# Minibinder variants against the chaperone ShcA

Target, the Pseudomonas type III chaperone ShcA: MSSLFYKTLLDDFSRSMEMHALVFDDKGACNLIIDKAFALTLLRDDTHQRLLLIGLLEPHEDLPLQRLLAGALNPLVNAGPGIGWDDQSGLYHAYQSIPREKVSVEMLKLEIAGLVEWMRCWREART

Starting 64-residue minibinder: SSYFKIENASDAPYYRLAYYSANAVRDLGKNAEESRKDLKEFLDSLSEEEKEELRALGFNKIRV

The predicted pose of the binder on its target:
């Protein structure tokens, strides 16, 4: 039942984007390459009934912790992505979630576009 | 009406790293042993050329 929902979602999204059908793999993940430049992974989180969008951030050599902590409030202030550091890998990620009841092709398009624009700003700020 | 283009396959290590690391992040706070193992096996499988591609992007301190 839930797999039919996500299959239909990706079929409709793929058609809307005029591309071949995207699928969630056996890990519940769908890797996306946006504008040949940004890596974004769609992930099912059936435990918490949500669709996750996670982007990999390039490291900054002088990463100011106060700036990261201020950015971590972004979902509350500007409806932008959360930022996290995975201490297991040492990698930084930007993320958004969409509650399953709000998941739609239009919401997915909006959230992808917003996350990618934020990641573009992150990349440009690495001067 | 679309302002971005999507592809979903690449051999470039940046996009593969993003995939494995995203799975590990989703699984944080759960039984994450399998996704962590998958990430480690991916990192161990990289050629020197692929490692250099990641280093050129700034990914030079990935923990295993």

The site spanned ShcA's strands and neighbouring loops and helices. The binder's N-terminal loop ran beside target Ile33 to Asp35, its first helix crossed the strands, and its C-terminal loop reached target Pro59 and Leu91.

All structures and outcomes here are computed predictions, untested by experiment. Each design was made from, and compared with, the best one so far, called the template. Substitutions always refer to the binder.

## 1. K30M, L57V

Our model suggested that K30M with L57V did not appreciably affect recognition of the target, so the template stayed. In a binder loop, Met30 still touched target Thr47 but lost lysine's salt bridge to target Asp45. The backbone of binder Val57, in helix 3, gained a hydrogen bond to target Arg126.

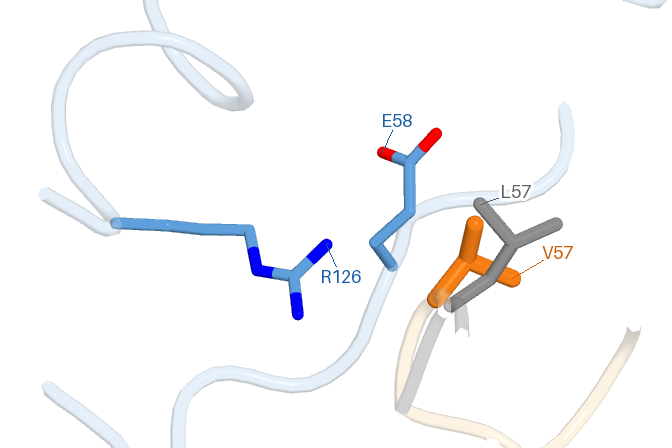
L57V, with the old side chain in gray, the new one in orange, and target Glu58 and Arg126 in blue. In every panel, a dashed line is a polar contact in that particular model; only those that persist from model to model count as bonds in the text.

## 2. Y15M, A22I, F59H

Computationally, the binder carrying Y15M, A22I and F59H bound very unfavorably compared with the template. In binder helix 1, Met15 lost tyrosine's hydrogen bonds to the target backbone at Lys36 and Ala37, and Ile22 lost target Thr41. In the C-terminal loop, binder His59 gave up target Leu57, Pro59 and Leu91. Any of these losses could have contributed.

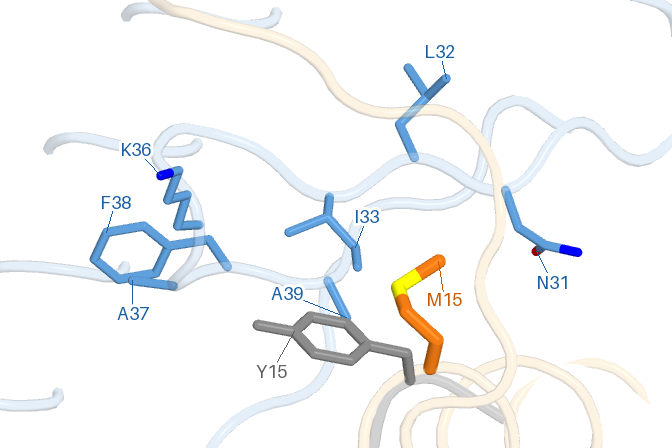
Y15M beside target Asn31, Ile33, Lys36 and Ala39.

## 3. N8L, A9L, G58Y

Of the template and the N8L, A9L, G58Y variant, the better predicted binder was the variant, which became the template. Binder Tyr58 covered target Leu56 to Pro59 and Leu91, largely taking over from binder Phe59. In the binder's N-terminal loop, Leu8 traded a hydrogen bond to target His20 for contact with target Met19, while Leu9 only grazed the surface.

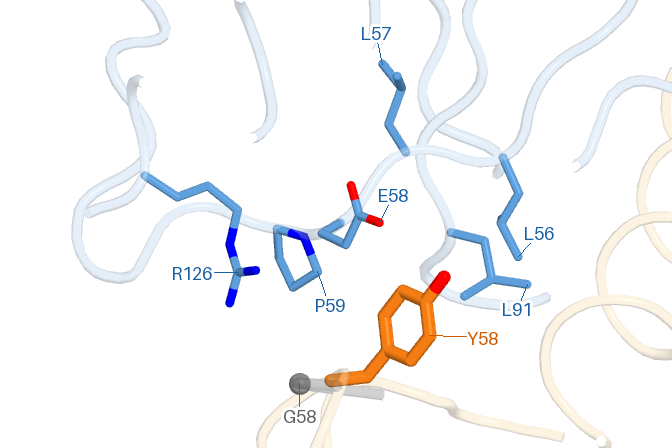
G58Y beside target Leu56, Pro59 and Leu91.

## 4. Y19Q, R63N

For predicted binding, Y19Q with R63N was very harmful. In helix 1, binder Gln19 kept the hydrogen bond to target Asp25 but no longer lay against that residue. Near the C-terminus, binder Asn63 lost the hydrogen bonds to the target backbone at Asp87 and Ser89, which may have loosened the tail.

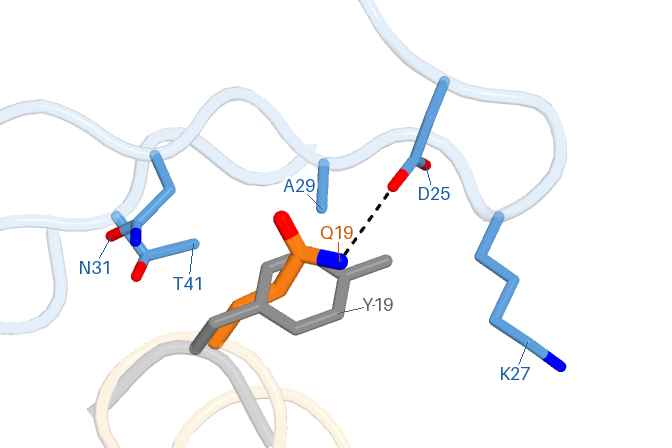
Y19Q beside target Asp25, Ala29 and Asn31.

## 5. L8Y, F59E

Our model suggested that L8Y with F59E hindered recognition. Binder residue 8 shifted from target Met19 to Leu22 and Cys30. Binder Phe59 had little contact in this template and Glu59 had none that persisted, so the contacts did not clearly explain the decline.

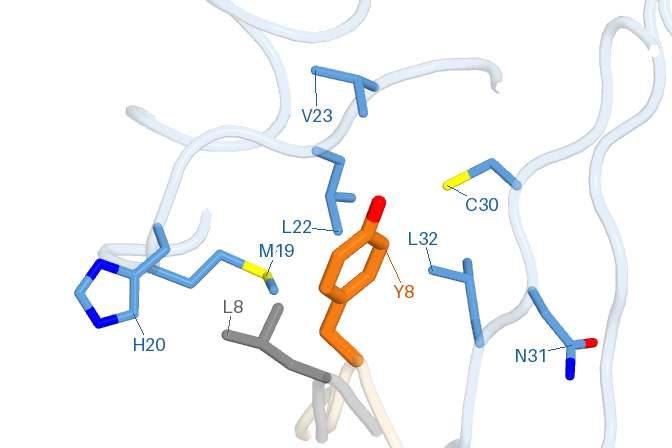
L8Y beside target Met19, Leu22 and Cys30.

## 6. S10D, S21A

Computationally, the binder carrying S10D and S21A bound much less favorably than the template. In helix 1, binder Ala21 lacked the hydroxyl that had bonded to target His93. Binder loop residue 10 only brushed target Ile33 before and after, though its new charge may have carried a cost. The two effects could not be separated.

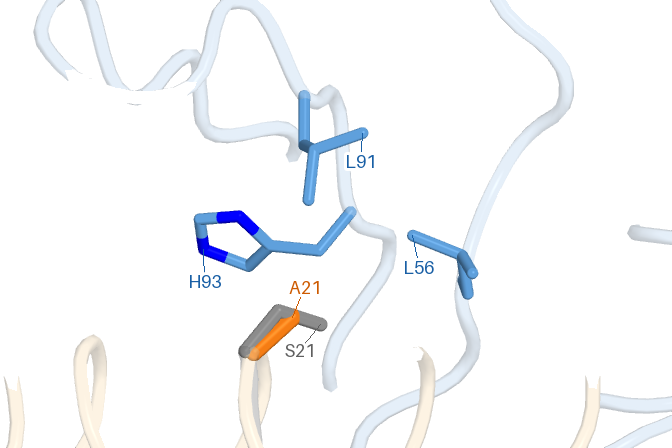
S21A beside target Leu56, Leu91 and His93.

## 7. I6M, Y15K

Between the template and the I6M, Y15K variant, the better predicted binder was the template, by far. The variant could not be placed reliably on ShcA. Binder Ile6 had nestled among target Phe13, Met17, Met19 and Leu32, and binder Tyr15 against target Ile33, Ala37 and Ala39. A charged lysine plausibly suited that nonpolar patch poorly.

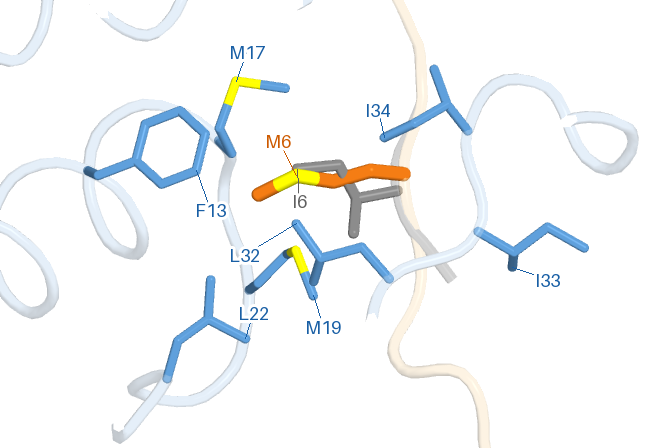
I6M with target Phe13, Met17, Met19 and Leu32.

## 8. R36Y, Y58G

For predicted binding, R36Y with Y58G was beneficial, and this design became the template. In helix 2, binder Tyr36 replaced a salt bridge to target Asp86 with a hydrogen bond and lay against target Asp86 and Gln88. With glycine restored at 58, binder Phe59 reoccupied the patch around target Pro59, suggesting that one aromatic ring there was enough.

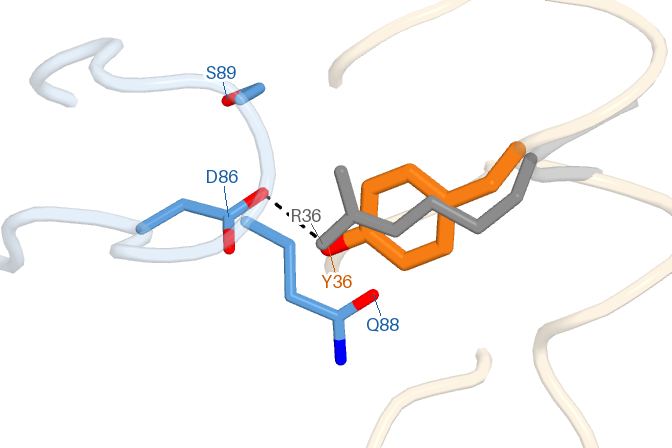
R36Y beside target Asp86, Gln88 and Ser89.

## 9. Y19E, S21Q, F59M

Our model suggested that Y19E, S21Q and F59M together severely hindered recognition. No dependable bound structure emerged, so explanations remained tentative. Binder Glu19 may have been repelled by target Asp25, binder Gln21 may have crowded target His93, and binder Met59 lacked the ring that had covered target Pro59.

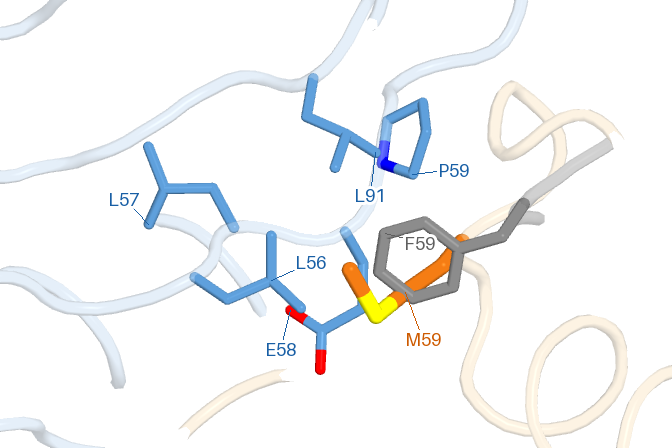
F59M, with the variant laid onto the template's pose, beside target Leu56, Pro59 and Leu91.

## 10. F4E, Y15F

Computationally, the binder carrying F4E and Y15F bound unfavorably compared with the template. Binder Phe4, in the N-terminal loop, had filled a hydrophobic pocket including target Phe13, Met17, Ile34 and Ile112. Glutamate left it, probably because burying a charge is costly. Binder Phe15 stayed against target Ile33 and Ala39 but, without a hydroxyl, lost the bond to target Lys36's backbone.

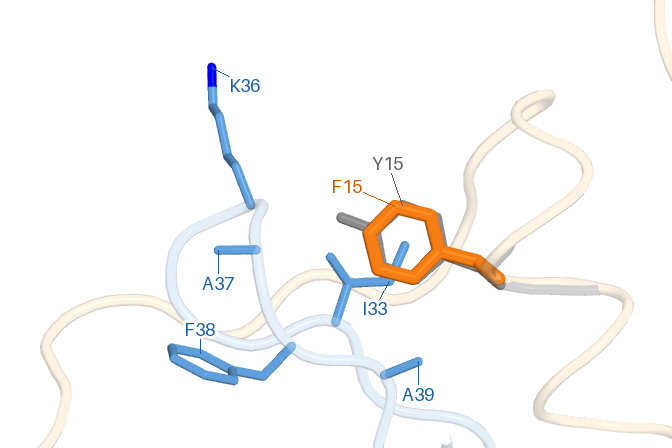
Y15F beside target Ile33, Lys36 and Ala39.

## 11. L8Y, A18F

Of the template and the L8Y, A18F variant, the template was predicted to bind far better. In helix 1, binder Ala18 had rested on target Leu56, whereas phenylalanine also pressed into target Ala39 to Thr41, Ile54 and His93. Binder Tyr8 added a hydrogen bond to target Val23's backbone. The extra contact did not help, perhaps because a bulky residue 18 kept the helix from seating.

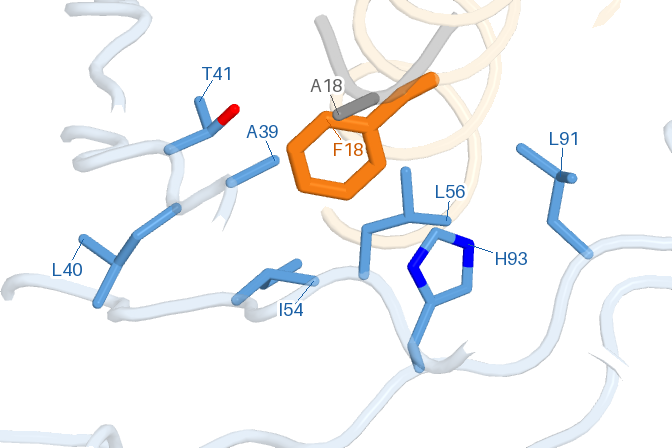
A18F beside target Ala39, Thr41, Ile54, Leu56 and His93.

## 12. E7D, L9Q

For predicted binding, E7D with L9Q was beneficial, and both entered the template. Binder Asp7 kept the backbone pairing with target Ile33 and added hydrogen bonds to the target backbone at Asp35 and Lys36, a loop that its shorter side chain may have fitted better. Binder Gln9 gave up leucine's contact with target Asn31.

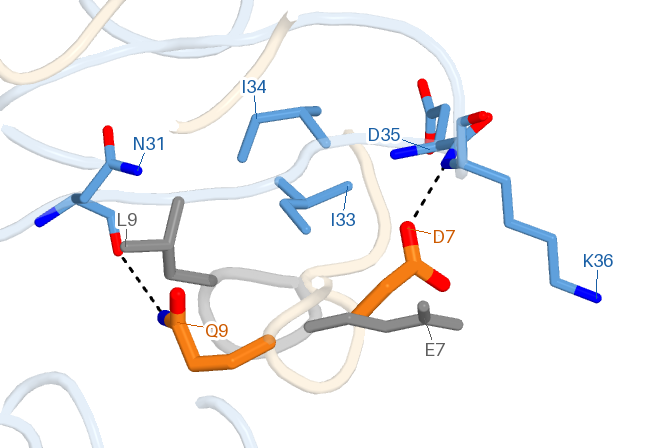
E7D and L9Q beside target Asn31, Ile33, Asp35 and Lys36.

## 13. F4M, I6M

Our model suggested that F4M with I6M hindered recognition. Binder Met4 lost target Phe13, Met17 and Lys109, while binder Met6 exchanged target Leu32 for Ile34 and Ile112. Both side chains remained hydrophobic, so this pocket probably rewarded shape as well.

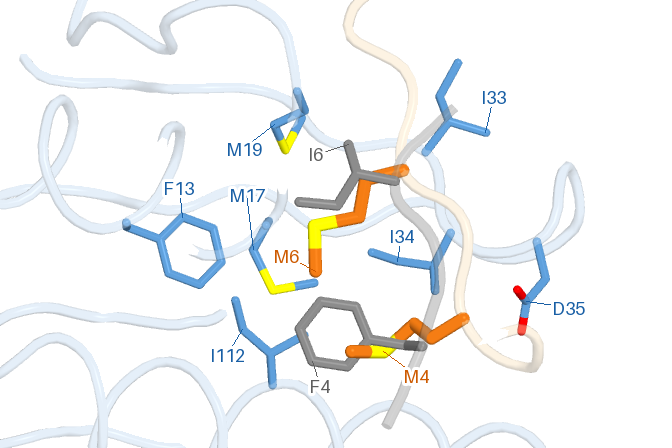
I6M and F4M beside target Phe13, Met17, Ile34 and Ile112.

## 14. E34D, R63S

Computationally, the binder carrying E34D and R63S bound comparably to the template, which was retained. Binder residue 34, in helix 2, made no lasting target contact either way. Binder Ser63 lost arginine's bonds to target Asp87 but kept the backbone pairing with target Ser89, which may have mattered more.

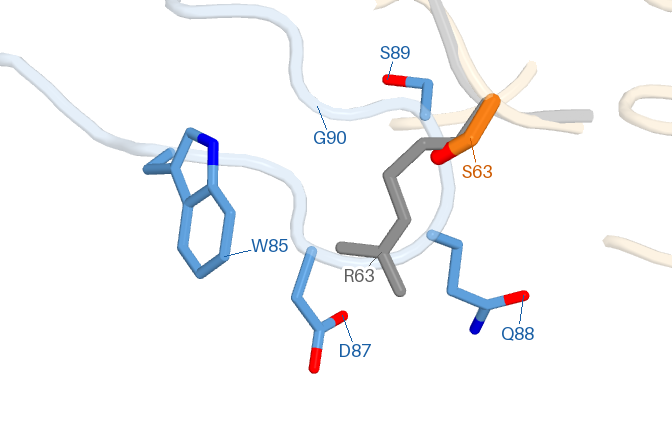
R63S beside target Asp87, Gln88 and Ser89.

## 15. D7R, F59A, I62W

Between the template and the D7R, F59A, I62W variant, the template was much the better predicted binder. Binder Arg7 lost the hydrogen bonds to target Asp35 and Lys36, and binder Ala59 nearly vacated the patch around target Pro59. Binder Trp62 reached target Pro59 and Leu91 from the same loop, apparently without compensating.

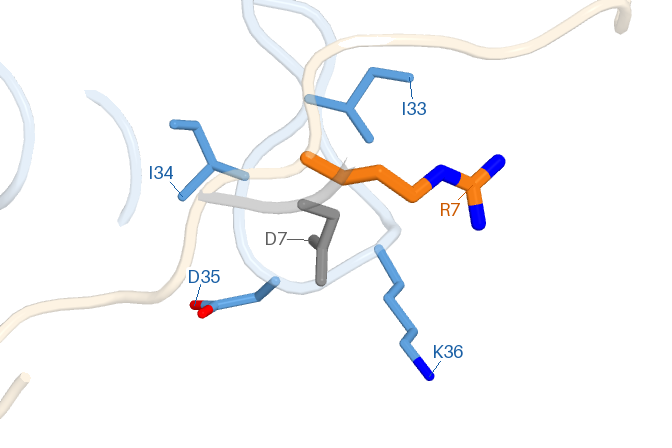
D7R beside target Ile33, Asp35 and Lys36.

## 16. E34I, I62D

For predicted binding, E34I with I62D was very harmful. Binder residue 34 stayed off the interface. Binder Ile62 had only skimmed target Ser89 and Leu91, yet in the variant that contact vanished, along with binder Arg63's salt bridge to target Asp87 and backbone pairing with target Ser89. Isoleucine may have helped position the tail.

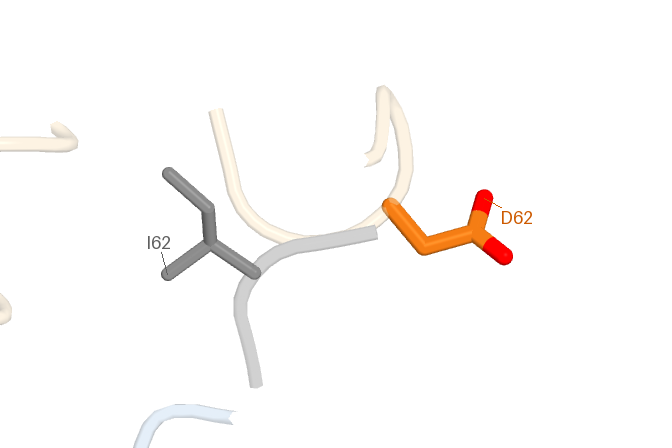
I62D, with the old binder laid onto the new pose and no target residue near enough to draw.

## 17. F4K, D7E, K30P

Our model suggested that F4K, D7E and K30P together hindered recognition. Binder Lys4 left the hydrophobic pocket, as glutamate had, and binder Tyr3 moved onto target Ile34 and Ile112. Binder Glu7 lost aspartate's extra hydrogen bonds, while binder Pro30 gave up only a faint contact with target Thr47.

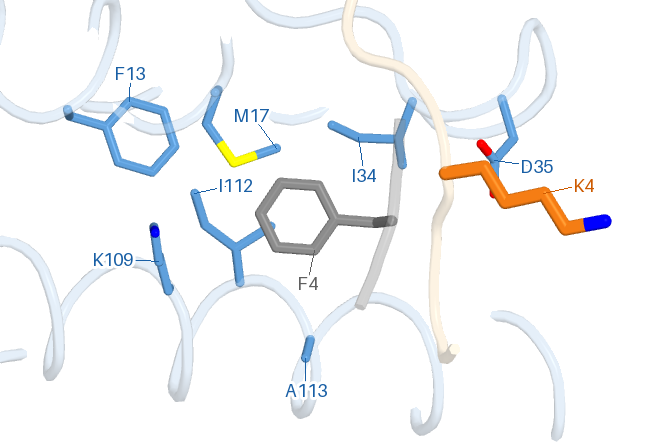
F4K beside target Phe13, Met17, Ile34 and Ile112.

## 18. N23M, Y36T

Computationally, the binder carrying N23M and Y36T bound less favorably than the template. Binder Met23, in helix 1, settled against target Lys27 and Ala29. Binder Thr36 kept target Gln88 but no longer reached target Asp86, a plausible source of the decline.

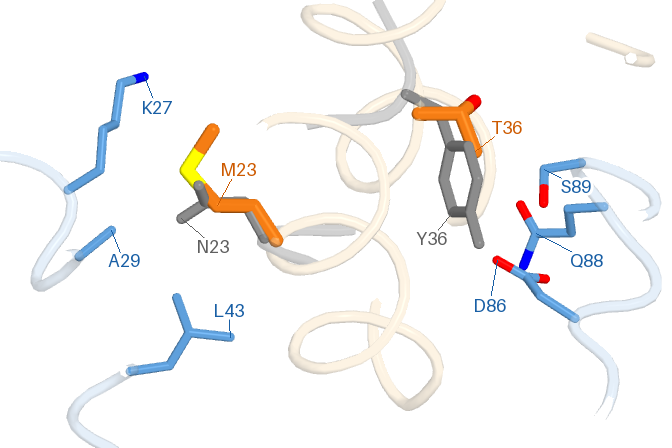
Y36T and N23M beside target Lys27, Ala29, Asp86 and Gln88.

## The best design

Design 12 was the best overall: SSYFKIDLQSDAPYYRLAYYSANAVRDLGKNAEESYKDLKEFLDSLSEEEKEELRALGFNKIRV

It differed from the start by E7D, N8L, A9Q and R36Y, and was predicted to bind far better, with a confidently modelled interface.

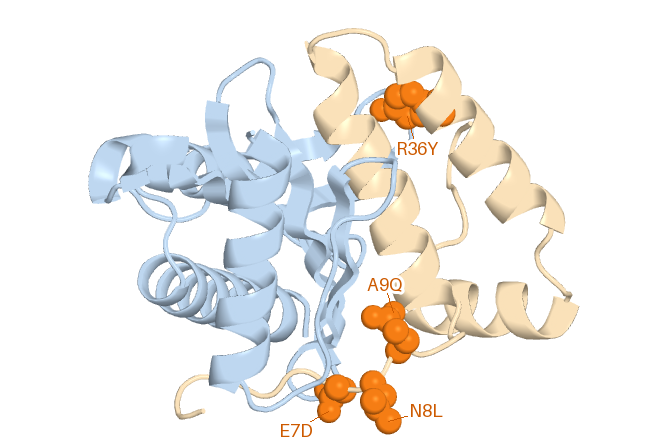
The final complex, with the target in pale blue, the binder in pale orange, and side chains that differ from the start as orange spheres.

## What ShcA wants from a binder

Because substitutions came in groups, preferences at single positions are inferences. In the binder's N-terminal loop, the predictions favored Phe4 and Ile6 in the hydrophobic pocket around target Phe13 and Met17, followed by a short hydrogen-bonding Asp7. Along binder helix 1, they favored tyrosines at 15 and 19, combining ring contact with hydrogen bonding, and small residues at 18, 21 and 22, with serine at 21. They also favored binder Tyr36 against target Asp86, an aromatic ring over target Pro59 and Leu91, and a nonpolar binder Ile62 in a tail paired with target Ser89.

The predictions disfavored designs with charge at binder positions 4, 15, 19 or 62, bulk at 18, or methionines replacing Phe4 and Ile6. The salt bridges from binder Lys30 and Arg63 appeared dispensable, and more contact alone did not ensure better predicted binding.